# Fitting a nanobody to a PF04359 family protein

The surface this nanobody covers takes in the target's C-terminal tail, part of a helix, and a neighbouring patch of strands and loop. The target is a PF04359 family protein from Bacteriovoracales, possibly a single domain of it.

Target sequence: MASTEKLKELLDNEYDWPSYYLFKFVVHSDHVDTFKVIVEHDNFMERPSKNGKYVSLTFKKLMNSSEEVLLIYEKVSTVPGIISL

Starting nanobody: EVQLVESGGGLVQAGGSLGLSCSASGLSFRFLDRGWYRQAPGKQREFVARIDIQGFTDYADTVKGRFTISRDNAKNTVYLQMNSLKPEDTAVYYCSSIDEDLDEYWGQGTLVTVSS

Predicted structure:
Amino acid sequence: MASTEKLKELLDNEYDWPSYYLFKFVVHSDHVDTFKVIVEHDNFMERPSKNGKYVSLTFKKLMNSSEEVLLIYEKVSTVPGIISL
Amino acid sequence: EVQLVESGGGLVQAGGSLGLSCSASGLSFRFLDRGWYRQAPGKQREFVARIDIQGFTDYADTVKGRFTISRDNAKNTVYLQMNSLKPEDTAVYYCSSIDEDLDEYWGQGTLVTVSS
């Protein structure tokens, strides 16, 4: 159950903050606009799934700490069915 | 073709515990998301729990604090530990998974009956 603390430790071991972090998510196509508002970012690589049900969203964002990365994950967790990659 | 096979269902008394598992057979797949849904007689299928490839979990409000989802990628298996079971948890539980191509897979379900 210490997955958040483990992720923070991994992030701090791999990154010297500030650093760009590559975010990848999969969301239901109905939730793409909501997702974009939550992350407050405007440059995405978007790839719809074959049947159009899902959209893969990739973006880089300058993060000042591992805590900021974790906050993005927490904010997007409110999007139903979101998959963090 | 990938087949998801649930196991661990059965009859349990209220307040009891039960562990479900779901194994994937066939070719080796990397699943981005794995989860559990349930359907009680006469009701719509509802979300129970899910876990993505990063390990983030999400739970329906009705099961938070009582159910725990986990995954073992080496065994290609996802688990649902159900504690403090209530009669309203009675349902057929379905395993679901989403692969790298974003294709959905569903098991055939396993029945869980919680008696009072």

Residues are numbered sequentially along each chain, not by an antibody scheme. At the start, the binder's CDR1 and CDR2 loops cover the target's tail, G81 to L85, and CDR2 also reaches target Y73 on the helix. CDR3 lies against target V26, S49, K53 and Y54.

Nobody measured binding here: all structures and outcomes are computed predictions. Each candidate is built on the current lead, the best design so far, and compared with it.

## Candidate 1: L32I, I53A, Q54L

With these edits applied, predicted binding is enhanced. Binder L32 touched only target L85, whereas I32 also reaches V26 and I83. The smaller A53 still meets target L85. L54 gives up glutamine's hydrogen bond to the target's L85 backbone but adds packing against Y73.

Broader hydrophobic contact may explain the gain, even though binder L102 loses touch with target Y54. All three edits carry forward.

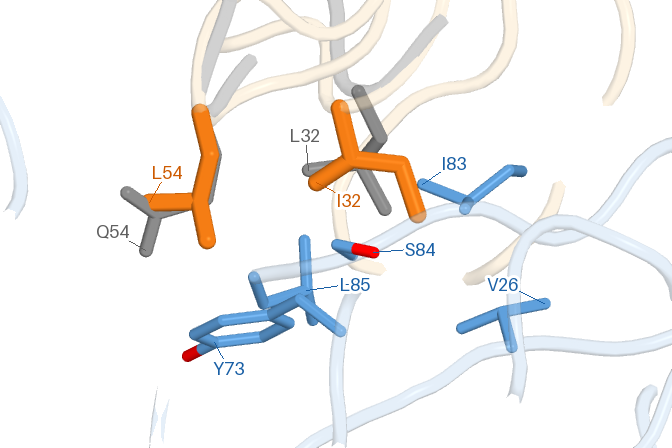
Q54L and L32I beside target V26, Y73 and I83 to L85, with old side chains gray, new ones orange and target residues blue. Throughout, dashed lines are the polar contacts of just the one model drawn; the discussion ignores those that don't recur across predictions.

## Candidate 2: D33E, A53L

D33E with A53L is predicted to impair binding severely. Both side chains grow but keep their partners, target I83 and L85 respectively, and binder L102 regains target Y54. Crowding against the tail is possible, but the contacts do not explain the drop.

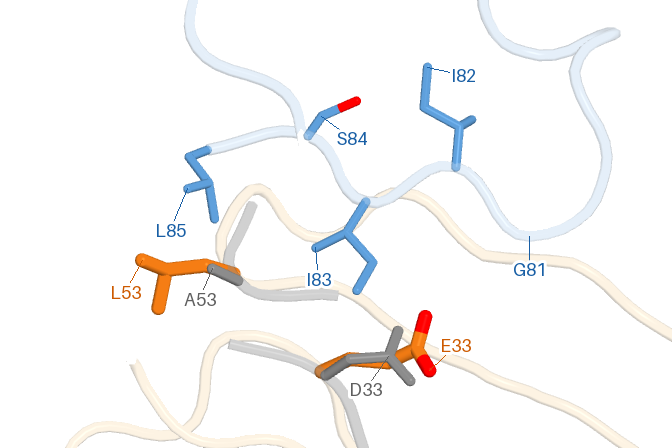
D33E and A53L beside target G81 to L85.

## Candidate 3: L54M, L102R

A quick look at this pair: it seems to hurt modelled binding badly. In the current lead, L54 rests against target Y73, S84 and L85, and L102 against V26 and S49. The candidate has no reliable placement, so its contacts are unknown. Arginine's charge may sit poorly beside the target's nonpolar V26.

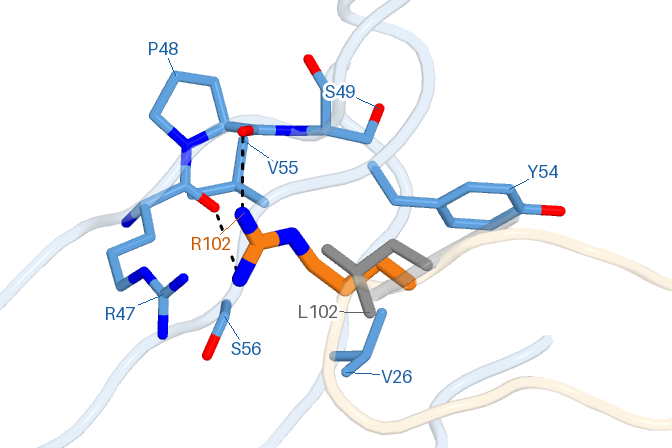
L102R near target V26, S49 and Y54.

## Candidate 4: I51W, A53T

With I51W and A53T in place, expected binding falls sharply. Binder I51 had no stable target contact, while A53 lay against target L85. No dependable complex emerges. A bulky tryptophan might distort the base of CDR2, though the threonine could also be responsible.

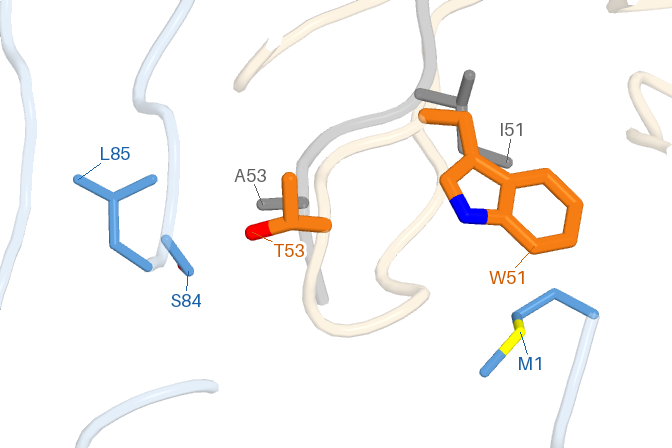
A53T and I51W with target M1, S84 and L85.

## Candidate 5: F29S, D33A

These CDR1 edits are predicted to improve binding. Position 29 makes no lasting contact before or after, and A33 meets target I83 as the aspartate did. Removing a charge beside that hydrophobic side chain plausibly helps. Over in CDR3, binder D103 gains a salt bridge to target K50. Both edits join the current lead.

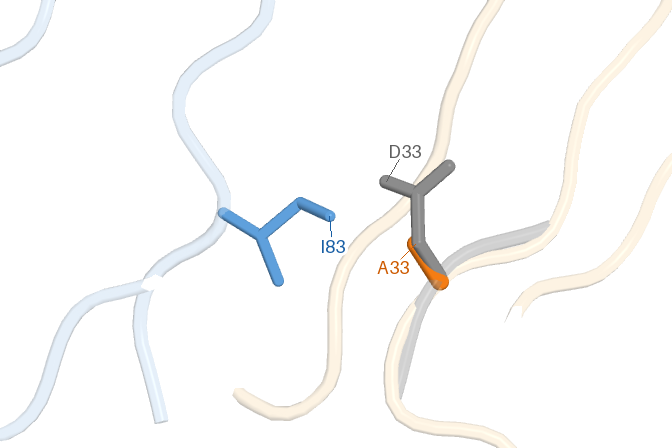
D33A beside target I83.

## Candidate 6: I32V, I98F

The short version for this pair: computed binding looks much weaker. Binder I32 spanned target V26, I83 and L85, but the shorter valine only grazes L85. Position 98 leaves target Y54 for V26 and I83. Binder R50 picks up target I83, while E104 loses its salt bridge to target K53. The new ring apparently cannot make up for the lost contacts.

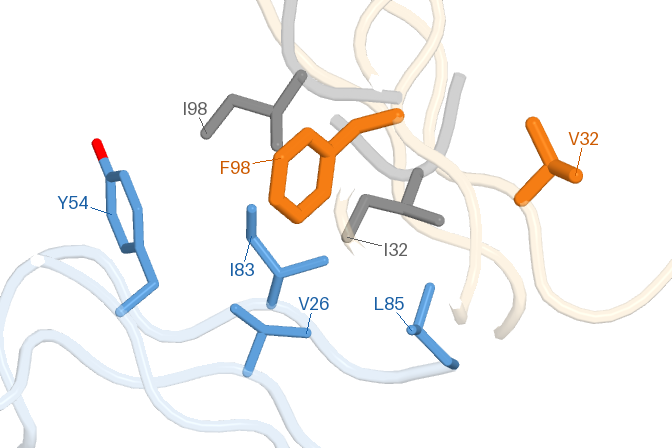
I98F and I32V among target V26, Y54, I83 and L85.

## Candidate 7: L54Q, E104V

With these edits applied, predicted binding is greatly reduced, and the binder's position becomes uncertain. Valine can supply neither E104's salt bridge to target K53 nor its hydrogen bond to Y54. That is a likely cost, although restoring glutamine at binder position 54 may also sacrifice packing against target Y73.

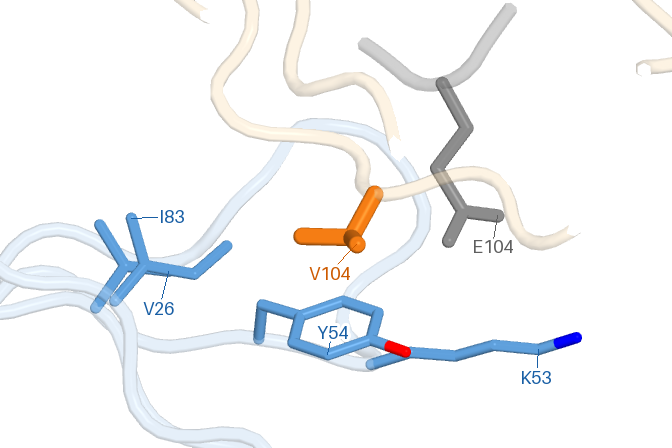
E104V near target K53 and Y54.

## Candidate 8: D52Y, L102N, E104L

This trio is expected to impair binding heavily. Binder D52 hydrogen-bonded to the backbone of target S84, L102 covered target V26, S49 and Y54, and E104 paired with target K53. The edits change the chemistry at all three sites, and without a trustworthy pose their effects cannot be traced.

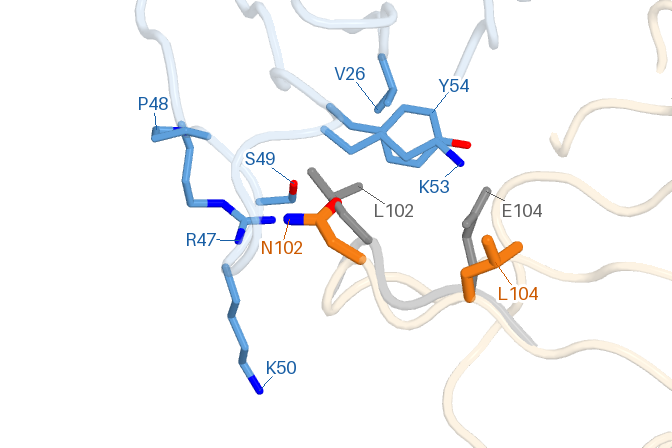
L102N and E104L, laid onto the earlier design's pose, near target V26, S49, K53 and Y54.

## Candidate 9: R50F, L102S

In brief, these two seem very damaging to modelled binding. Binder R50 leaned on target G81, at the start of the tail. The new arrangement is unresolved, but serine is probably too small and polar to replace L102 against target V26 and Y54.

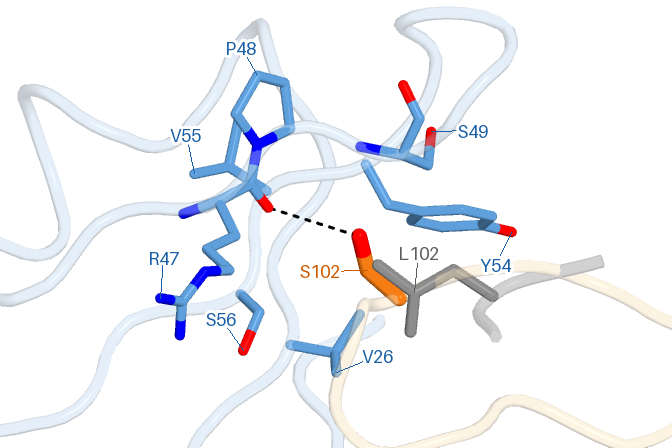
L102S near target V26, S49 and Y54.

## Candidate 10: R50M, D52K

With R50M and D52K, computed binding drops steeply, leaving no convincing pose. The original residues met target G81, I83 and S84. Lysine is longer than aspartate, opposite in charge and unable to accept a hydrogen bond when protonated, so it may break the link to the target's S84 backbone.

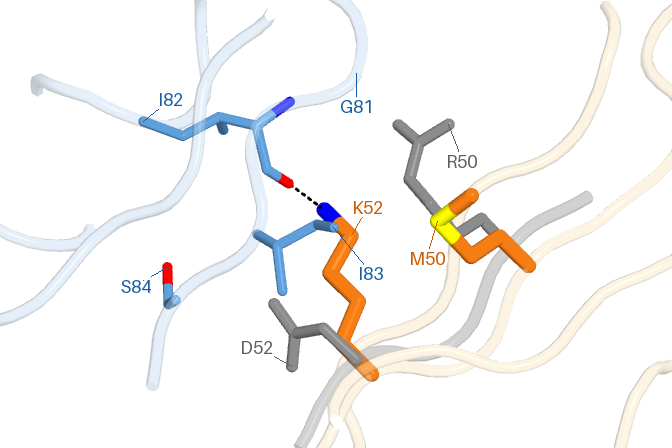
D52K and R50M along target G81 to S84.

## Candidate 11: A53D, F56Y

A53D with F56Y is predicted to weaken binding greatly. D53 still touches target L85, placing a charge beside a leucine. Binder F56 reached target L7, Y73 and S84, and tyrosine keeps only the latter two. Added polarity may suit neither spot.

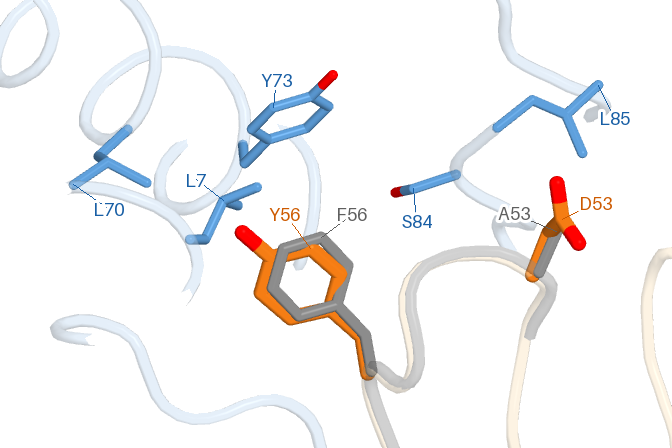
F56Y and A53D with target L7, Y73, S84 and L85.

## Candidate 12: F31L, G55Y

A quick look at F31L and G55Y: they seem to help predicted binding. Neither position had a consistent target contact. L31 still has none, and Y55 only brushes target S3. Meanwhile, binder I32 loses target V26, and D103 loses its salt bridge to target K50. The contacts do not explain the gain. Both edits carry forward.

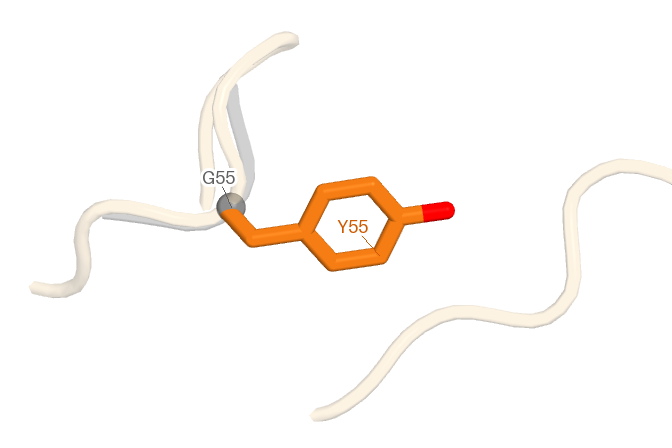
G55Y, with no target residue close enough to be drawn.

## Candidate 13: D52F, E100V, D103E

With these edits applied, expected binding is far weaker, and the complex cannot be placed reliably. In the current lead, E100 makes a backbone hydrogen bond with target R47, and D103 skims target K50. Phenylalanine cannot reproduce D52's hydrogen bond to the target's S84 backbone, which is one plausible cause.

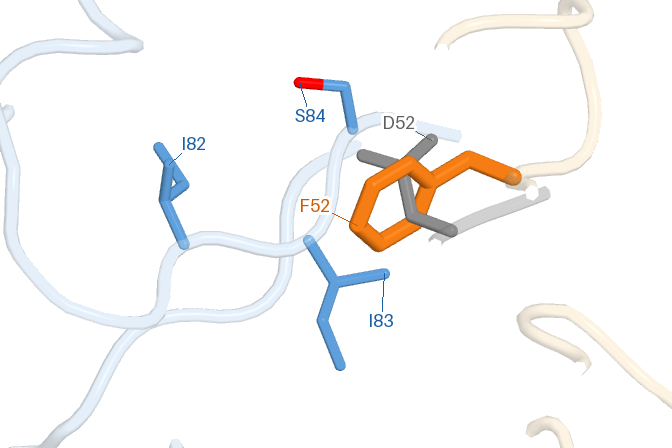
D52F beside target I82, I83 and S84.

## Candidate 14: F56W, L102I

This pair is modelled to impair binding severely. W56 retains target L7 and Y73 but loses S84, while I102 keeps leucine's partners, target V26, S49 and Y54. So little changes that the contacts hardly account for the drop. Exact shape may matter at either position.

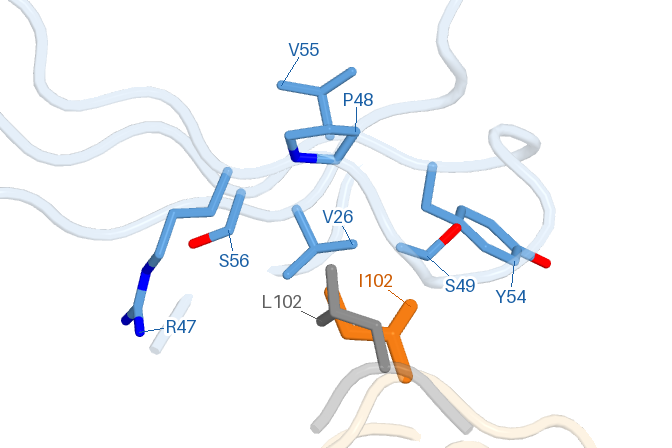
L102I near target V26, S49 and Y54.

## Candidate 15: D52Q, D103W

The short version here: predicted binding suffers badly. Q52 hydrogen-bonds to the backbone of target I82 and S84 and stays against I83, though it no longer packs against S84. W103 makes fuller contact with target K50. These contacts offer no clear explanation, but losing two negative charges, one near that lysine, might matter.

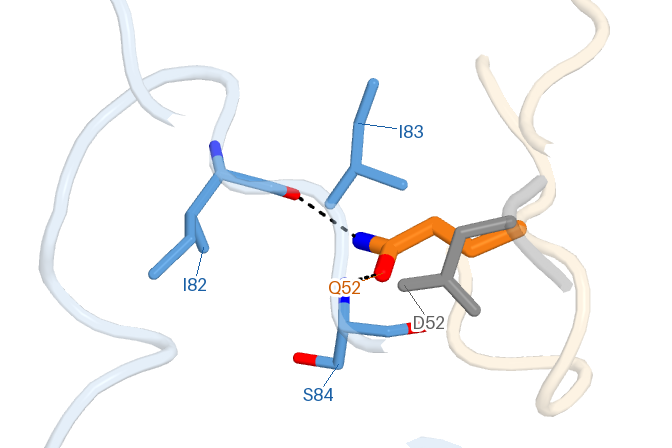
D52Q beside target I82, I83 and S84.

## Candidate 16: A33D, A53L, I98L

With all three applied, computed binding is much reduced. D33 puts a charge back beside target I83. L53 still meets target L85 but lacks the backbone-to-backbone hydrogen bond that A53 made with target S84. L98 keeps target Y54 and adds I83. The changes at 33 and 53 may outweigh that extra packing.

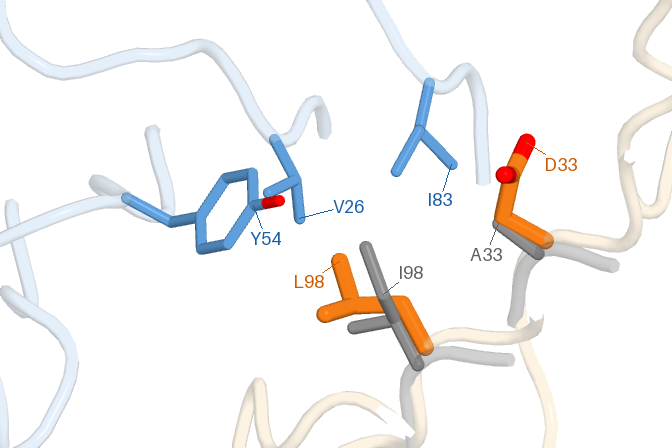
I98L and A33D with target V26, Y54 and I83.

## What this target wants

The best design is candidate 12, carrying F29S, F31L, L32I, D33A, I53A, Q54L and G55Y. Its predicted binding is far better than the start's, and its interface is modelled with confidence.

Final sequence: EVQLVESGGGLVQAGGSLGLSCSASGLSSRLIARGWYRQAPGKQREFVARIDALYFTDYADTVKGRFTISRDNAKNTVYLQMNSLKPEDTAVYYCSSIDEDLDEYWGQGTLVTVSS

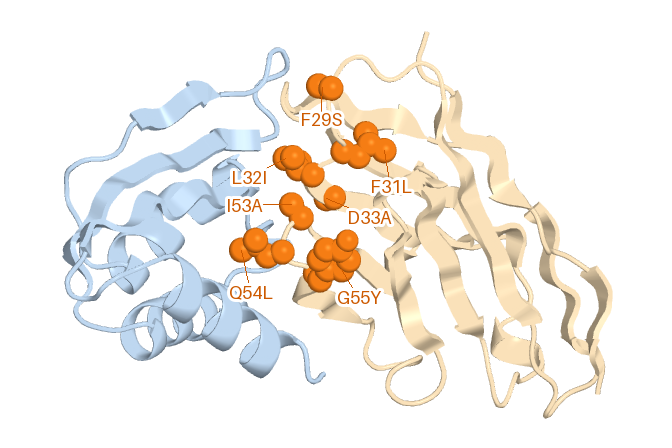
The whole final complex, with the target pale blue, the binder pale orange and side chains that differ from the start as orange spheres.

Every candidate combines edits, so preferences at single positions are inferences.

Along the target's tail, the predictions favor isoleucine at binder position 32 and small, uncharged alanines at 33 and 53, together covering target I83 and L85. They also favor keeping binder R50 against target G81, and D52 hydrogen-bonded to the target's S84 backbone. Toward the helix, binder L54 and F56 provide nonpolar packing against target Y73.

In CDR3, the predictions favor aliphatic I98 and L102 against target Y54, with L102 also covering target V26, and an acidic E104 to engage target K53 and Y54.

They argue against enlarging or charging the alanines at 33 and 53, and against replacing binder R50, D52, L102 or E104. Even conservative swaps such as I32V, F56Y and L102I deserve caution, since each appears in a candidate predicted to bind far more weakly.